Editing a nanobody against a bacterial DUF1636 protein

The target was a bacterial protein containing a DUF1636 domain. The site was a largely helical surface, with hydrophobic side chains flanked by charged ones.

Target sequence: MYTIGLRYCGGCNPQIDRTRVVKDFREGIAKLETAVDITTDRSRAVDLLLLINGCEHACLEEDYSERDGPIISVEGLMVDRRPVEEDRISETLVEKIVRMISSSAH

Starting nanobody sequence: QVQLVESGGGLVQPGGSLRLSCVASGFTDSSTIDNWFRQAPGKEREFVAGVFGPNGPPYYADSVKGRFTVSRDDAKNTVYLQMNSLKPEDTGVYYCKRSGFFSDDELWGQGTQVTVSS

Co-folded model of the target and the binder:
Amino acid sequence: MYTIGLRYCGGCNPQIDRTRVVKDFREGIAKLETAVDITTDRSRAVDLLLLINGCEHACLEEDYSERDGPIISVEGLMVDRRPVEEDRISETLVEKIVRMISSSAH
Amino acid sequence: QVQLVESGGGLVQPGGSLRLSCVASGFTDSSTIDNWFRQAPGKEREFVAGVFGPNGPPYYADSVKGRFTVSRDDAKNTVYLQMNSLKPEDTGVYYCKRSGFFSDDELWGQGTQVTVSS
Repeated sequence: MYTIGLRYCGGCNPQIDRTRVVKDFREGIAKLETAVDITTDRSRAVDLLLLINGCEHACLEEDYSERDGPIISVEGLMVDRRPVEEDRISETLVEKIVRMISSSAH
Repeated sequence: QVQLVESGGGLVQPGGSLRLSCVASGFTDSSTIDNWFRQAPGKEREFVAGVFGPNGPPYYADSVKGRFTVSRDDAKNTVYLQMNSLKPEDTGVYYCKRSGFFSDDELWGQGTQVTVSS
């Protein structure tokens, strides 16, 4: 089972509808039929941190580092600092996660 | 008008190989998720393998990893399942399913029988 930790930034003026992004992401992950668990519970160990920053300031990146494990960051209209149309953020996230799951067999 | 058609099933001895095809017609979404499922008599349908998008890597159930390979040919609008080192427990009806990523659209094939028996 692959566990994804969702984290939200609360402190900036959002450039995106984070609720819609996360909803589409959850629905897309479910369509993969893979054993993936998504949690906001900070006490749980996770295989990946998914940071949902509402804007380019990416405040959550100050709270997490490579020591916490692999990270994918949404920074407003960017994913891992690459520009993405708002309506394609969720698809981009699912694609990145499939690549990570497929490569994690080591 | 819009349908998936599986083919390539049959009777094979343990250790043998089969290649299943799933041909889609009429489905126009640019972002699709394609999954193979199987159902043995008296058991619930189970996930086998899948692929997301034209460039997404495949993903597999643990029971078939290393033996099965899923792939897509977008020019033929076809998804393949190459099954190697077949075992009696692989016996069942194999279904393909295509889902649109951004829509509620999903489509199932009618299934193709795979029987692995000595």

Numbering runs sequentially along each chain, without an antibody scheme. The target's site comprised helical stretches around D24 to L32 and I89 to S102, with loop residues E33, T34, D87 and R88. All structures and changes in binding here were computed, and none was measured. Each round edited the running best and was compared with it. Edited residues are always the binder's, and the residues they touch are the target's.

Round 1 made S31I in CDR1 and F102Y in CDR3. S31 had hydrogen-bonded to the target's E91, and F102 had packed against it. The predicted effect was positive, and both edits entered the running best. I31 now lay against E91, while Y102 added contact with D24 and hydrogen bonds to E91 and the D87 backbone. Tyrosine keeps the ring and adds a hydroxyl, which plausibly suited this polar edge, though either edit could have contributed.

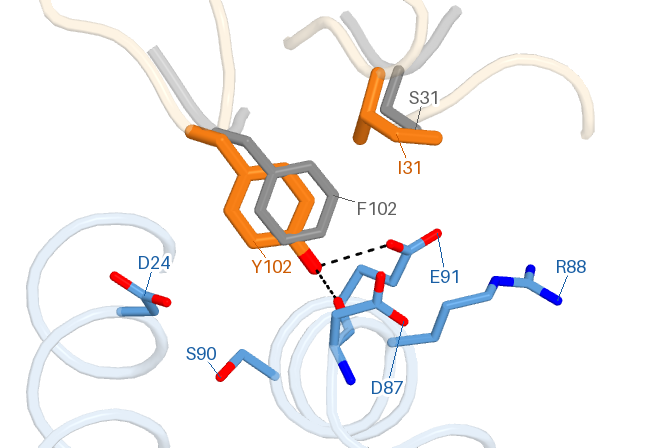
F102Y and S31I near the target's D24, D87 and E91, with old side chains gray, new ones orange and target residues blue. The close-ups each come from a single predicted structure, whose polar contacts are dashed; some don't hold up in repeat predictions, and the text doesn't count them.

Round 2 combined F52H and Y59A in CDR2 with Y102F. F52 had rested on the target's E91, V94 and E95, Y59 on L32, T34 and V98, and Y102 had held its new hydrogen bonds. The calculation strongly disfavored the variant and could not place it reliably. Losing hydrophobic cover and a hydroxyl together was a possible cause.

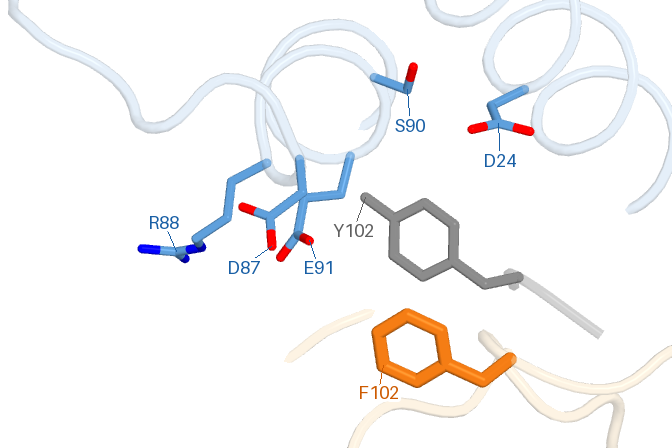
Y102F near the target's D24, D87 and E91, with the variant laid onto the earlier design's pose.

Round 3 made F52V and P54T in CDR2. F52 lay along the target's E91, V94 and E95, while P54 had no lasting contact. This pair outperformed the running best in silico and was carried forward. V52 met the hydrophobic L32 and V98. T54 hydrogen-bonded to E91 through its side chain and to E91 and E95 through its backbone, and the binder's N55 also bonded to E95. Proline lacks a backbone NH, so replacing it, alongside a smaller residue at 52, may have let the loop settle against the glutamates.

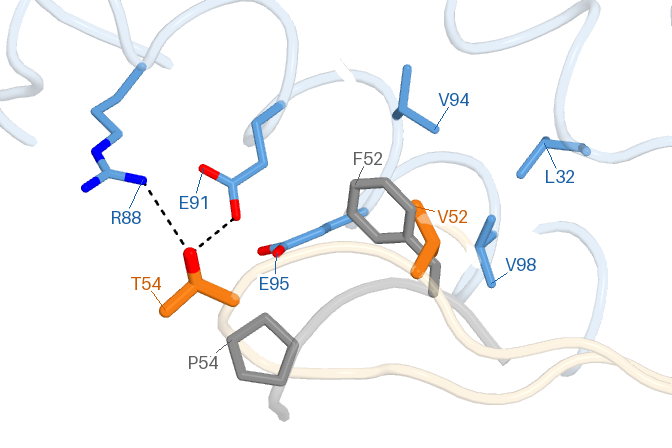
F52V and P54T with the target's L32, E91, V94, E95 and V98.

Round 4 tried N55S in CDR2 with Y102K. N55 had packed on and hydrogen-bonded to the target's E95, and Y102 had spanned D24, D87 and E91. The predicted effect was strongly negative. S55 kept a side-chain bond to E95 but lost the packing and backbone bond. K102 formed a salt bridge with D24 but left E91. An exposed charge pair competes with water, and it may have been poor compensation.

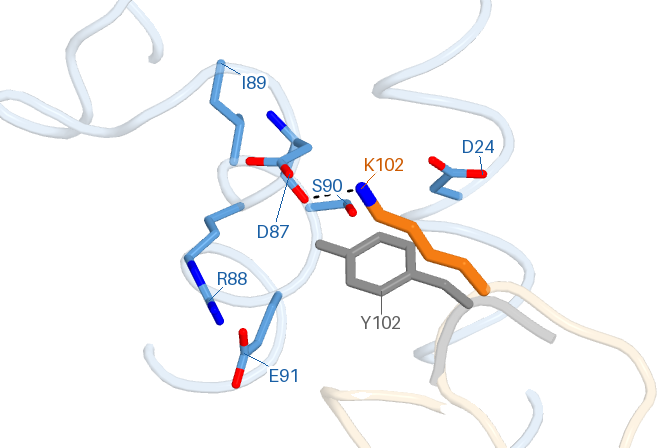
Y102K with the target's D24, D87 and E91.

Round 5 brought G53R and P58I in CDR2 and S99Y in CDR3. G53 had only grazed the target's E91 and E95, the P58 backbone had bonded to the target's S102, and S99 had touched K31. The set was predicted to be very harmful. R53 formed salt bridges with both glutamates but approached the like-charged R88, I58 kept the backbone bond, and Y99 reached E33. Meanwhile the binder's V52 lost its packing, suggesting that the new contacts came at the cost of CDR2's fit.

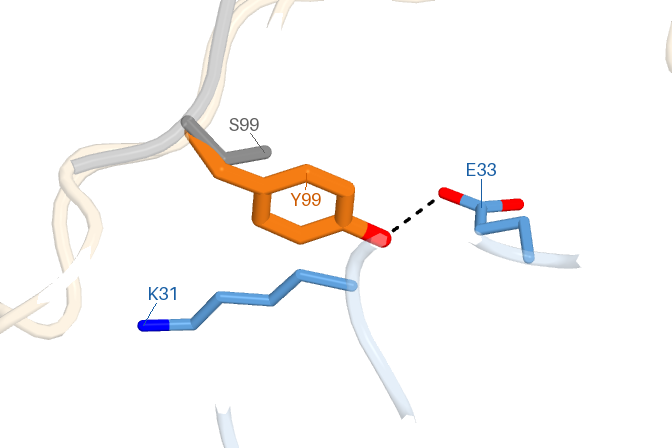
S99Y beside the target's K31 and E33.

Round 6 paired Y59D with F101S in CDR3. Y59 had covered the target's L32, T34 and V98 and bonded to the L32 backbone. F101 had sat against G28, S90, E91 and V94, its backbone bonding to K31. The variant underperformed badly in silico, with no trustworthy pose. Small polar residues probably could not replace rings over these greasy surfaces.

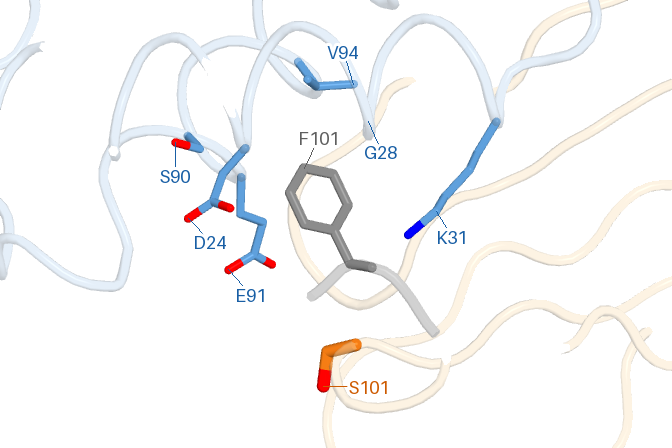
F101S near the target's G28, S90, E91 and V94, with the variant laid onto the earlier design's pose.

Round 7 made Y59S and Y102P, replacing the tyrosine over the target's L32, T34 and V98 and the one beside D24, D87 and E91. It was heavily disfavored by the calculation, and the binding geometry was uncertain. Both edits removed aromatic surface, and proline may also have strained CDR3.

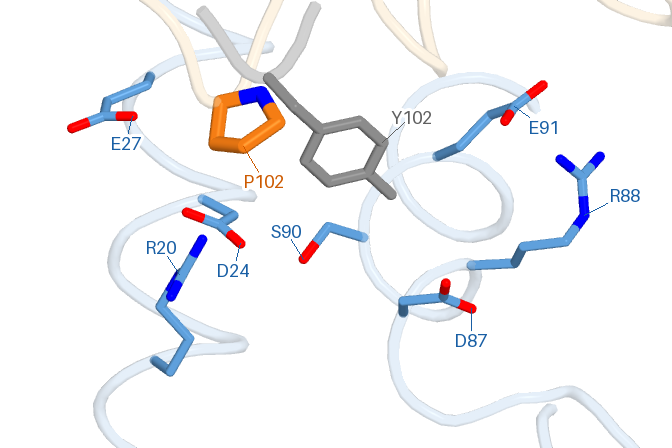
Y102P with the target's D24, D87 and E91.

Round 8 introduced I33V in CDR1, N55H, and D105N in CDR3. I33 had touched the target's G28 and K31, N55 had engaged E95, and D105 had no regular partner. The combination was predicted to be helpful and became the running best. V33 retained K31, H55 preserved the packing and hydrogen bonds at E95, and N105 stayed out of contact. Elsewhere, the binder's V52 gained V94 and its F47 regained E33. These modest shifts did not clearly explain the gain, though removing a negative charge might have helped near an acidic site.

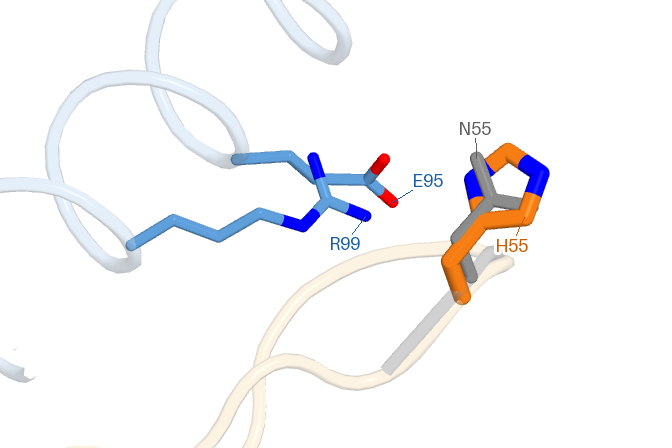
N55H beside the target's E95 and R99.

Round 9 tested P58N, Y59R and Y102W. The P58 backbone had bonded to the target's S102, Y59 had covered L32, T34 and V98, and Y102 had packed on D24, S90 and E91 while bonding to the D87 and E91 backbones. The predicted effect was sharply negative, and no dependable pose emerged. Arginine's charge may have suited the hydrophobic patch poorly, and tryptophan, though aromatic, lacks tyrosine's hydroxyl.

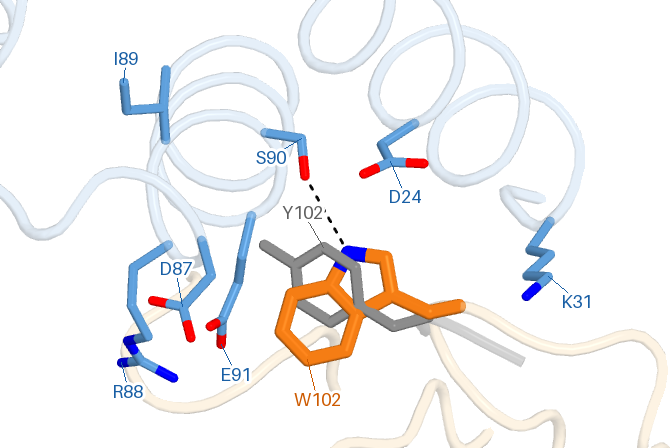
Y102W with the target's D24, D87, S90 and E91.

Round 10 made N35Y in CDR1, G53Y and T54H. N35 had bonded to the target's K31 backbone, G53 had skimmed E91 and E95, and T54 had bonded to R88, E91 and E95. The result fell far below the running best in silico. Y35 kept its bond and packed on K31 and E33, but neither Y53 nor H54 held a steady contact. The bulkier CDR2 had apparently lost its hold on the glutamates.

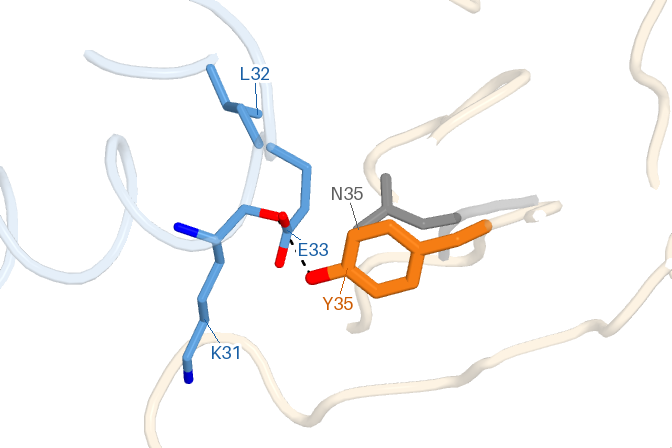
N35Y with the target's K31, L32 and E33.

Round 11 joined N35L with K97E in CDR3. N35 had bonded to the target's K31 backbone, and K97 had formed a salt bridge with E33. The calculation strongly disfavored the pair and left its placement unresolved. Leucine's side chain cannot hydrogen-bond, and glutamate would repel E33, so either could have been responsible.

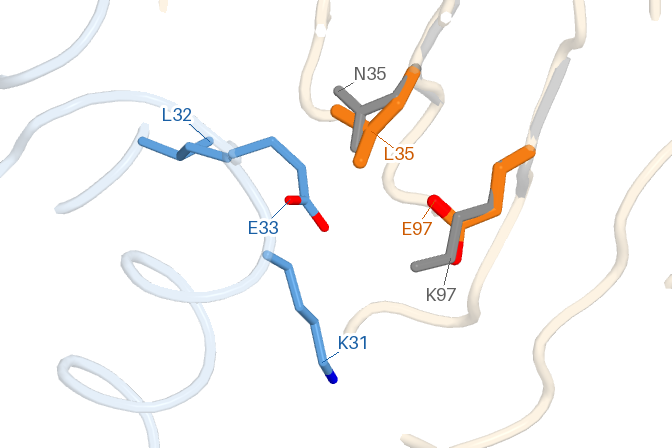
N35L and K97E near the target's K31, L32 and E33, with the variant laid onto the earlier design's pose.

Round 12 made T54S and P57V in CDR2. T54 had bonded to the target's R88, E91 and E95, and P57 had rested on E95, V98 and R99. The edits were predicted to be harmless but offered no clear gain, so the running best stayed. S54 kept the glutamate bonds without reaching R88, and V57 matched proline's packing. A small hydroxyl residue at 54 and a compact nonpolar one at 57 seemed sufficient.

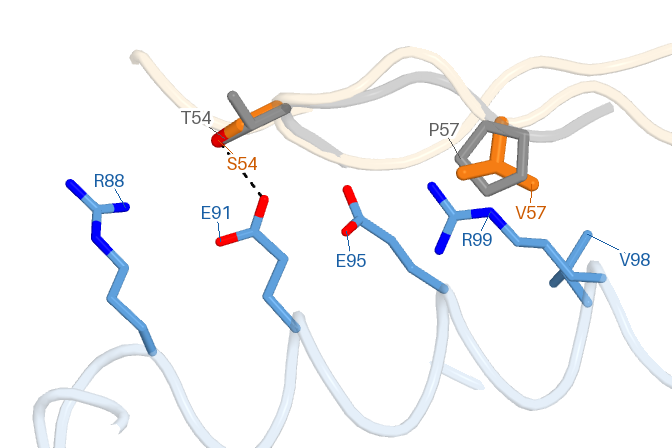
T54S and P57V with the target's R88, E91, E95, V98 and R99.

Round 13 tried T54Y with G100D in CDR3. T54 had bonded to the target's R88, E91 and E95, and the G100 backbone to K31. The predicted effect was negative. D100 preserved the backbone bond without adding a salt bridge. Y54 had no stable contact, and the binder's H55 lost its backbone bond to E95. A hydroxyl at the end of a large ring apparently could not stand in for one near the backbone.

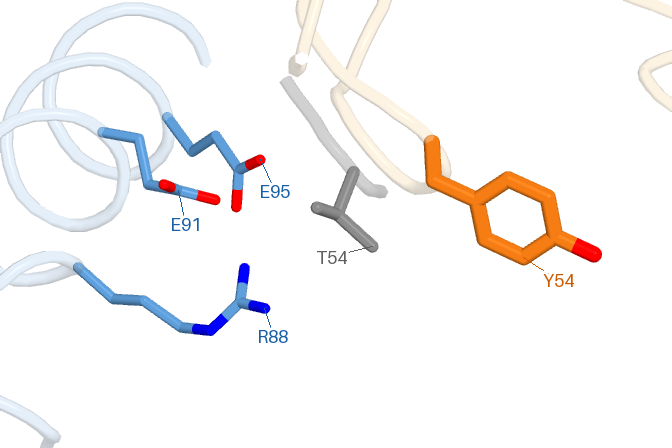
T54Y with the target's R88, E91 and E95.

Round 14 combined I31T, V52L and P58T. I31 had packed on the target's R88 and E91, V52 on L32, V94 and V98, and the P58 backbone had bonded to the target's S102. This variant underperformed in silico. T31 bonded to E91 and T58 kept the backbone bond, but L52 lay on V94 and E95, much as phenylalanine had. The binder's T54 lost its glutamate bonds, suggesting that extra length at 52 displaced the loop.

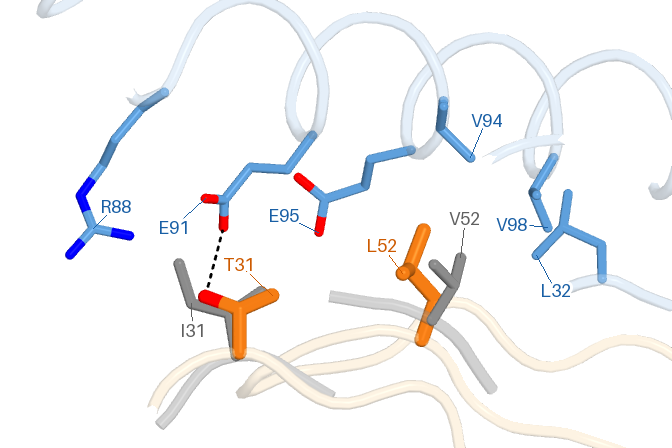
V52L and I31T with the target's L32, R88, E91, V94, E95 and V98.

Round 15 made T54A, Y59V and Y102F. T54 had bonded to the target's R88, E91 and E95, Y59 had covered L32, T34 and V98, and Y102 had engaged D24, D87, S90 and E91. Together they were predicted to be highly harmful. A54 only brushed E91, V59 no longer reached L32, and F102 kept just D24. The binder's K97 also lost its salt bridge. Removing hydroxyls and reach probably loosened the whole interface.

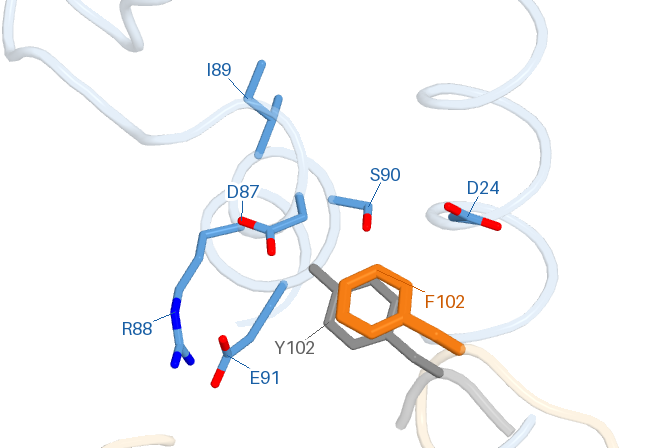
Y102F with the target's D24, D87, S90 and E91.

Round 16 paired T54F with F101A. T54 had bonded to the target's R88, E91 and E95, and F101 had lain against G28, S90, E91 and V94. The variant was strongly disfavored, and the calculation found no convincing arrangement. Phenylalanine offered the glutamates no hydroxyl, while alanine would likely leave a gap over G28, which has no side chain to fill it.

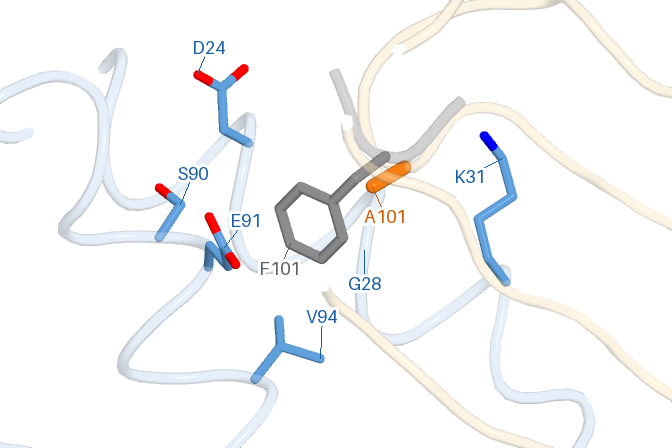
F101A with the target's G28, S90, E91 and V94.

Round 17 introduced V33P and V52R. V33 had touched the target's K31, and V52 had nestled among L32, V94 and V98. The predicted effect was large and negative, with the pose in doubt. Arginine may have been too long and charged for that patch, and proline could have distorted CDR1.

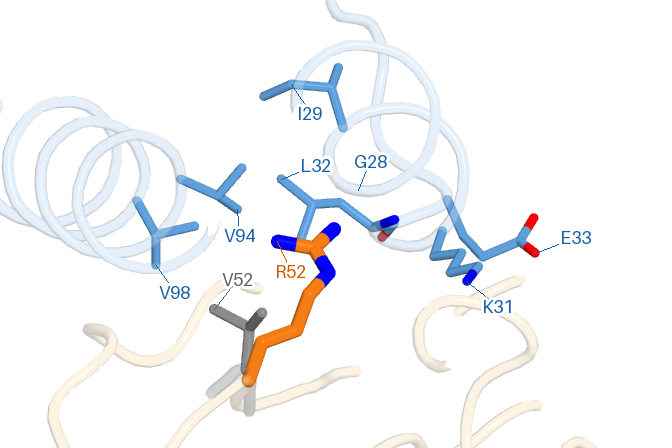
V52R near the target's L32, V94 and V98, with the variant laid onto the earlier design's pose.

Round 18 made Y59M and Y102N. Y59 had covered the target's L32, T34 and V98, and Y102 had reached D24, D87, S90 and E91. The pair was predicted to be harmful. M59 kept tyrosine's partners, but N102 engaged only D24, and the binder's N35 lost its bond to K31. The setback was milder than in other rounds that replaced Y59, perhaps because methionine is long and nonpolar.

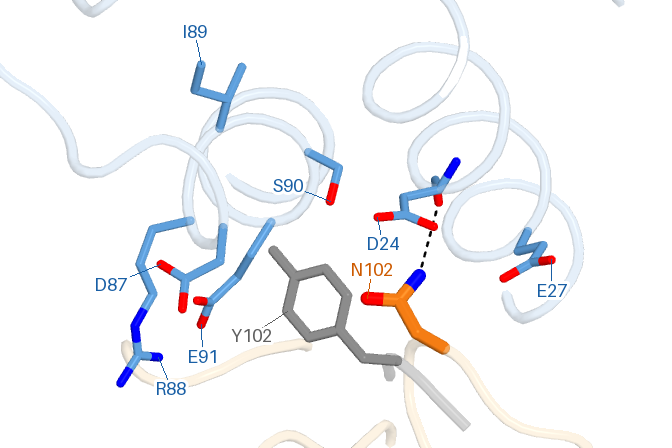
Y102N with the target's D24, D87, S90 and E91.

Round 19 tested P58N with S103P in CDR3. Both old residues had bonded through their backbones, P58 to the target's S102 and S103 to K31. The variant underperformed severely in silico and could not be positioned with confidence. Moving proline out of one loop and into another may have altered the backbone shapes those bonds required.

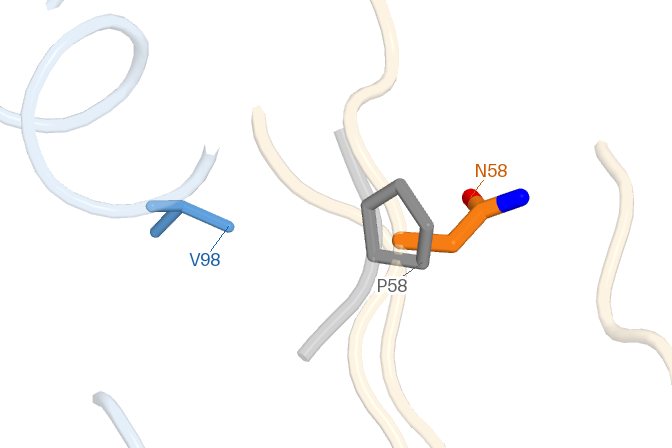
P58N near the target's V98.

The best design overall came from round 8 and carried S31I, I33V, F52V, P54T, N55H, F102Y and D105N. It far outperformed the starting nanobody in silico, with a confidently predicted interface.

Final nanobody sequence: QVQLVESGGGLVQPGGSLRLSCVASGFTDSITVDNWFRQAPGKEREFVAGVVGTHGPPYYADSVKGRFTVSRDDAKNTVYLQMNSLKPEDTGVYYCKRSGFYSDNELWGQGTQVTVSS

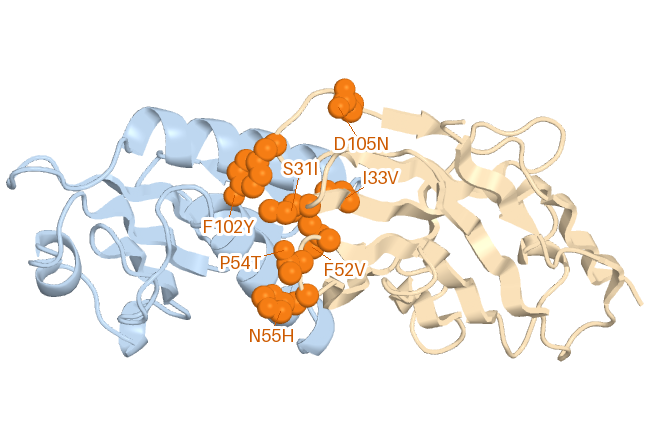
The whole final complex, with the target pale blue, the binder pale orange and side chains that differ from the start as orange spheres.

Because edits came in groups, the preferences at single positions remained inferences. The predictions favored covering the target's hydrophobic L32, V94 and V98 with a compact valine at binder position 52 and aromatic rings at 59 and 101. For the target's E91 and E95, they favored a small hydroxyl residue, threonine or serine, at 54, beside a histidine or asparagine at 55. Proline or valine served at 57, and tyrosine at 102 both packed and bonded along the target's D24, D87 and E91 edge. The favored designs also kept hydrogen bonds from binder positions 35, 100, 101 and 103 to the target's K31, and a lysine at 97 opposite its E33.

The predictions argued against bulk at binder positions 52 to 54, small or charged residues at 59, small ones at 101, replacing P58 or Y102, new prolines at 33 or 103, and an acid facing the target's E33. They favored close-fitting side chains and intact backbone hydrogen bonds over added salt bridges.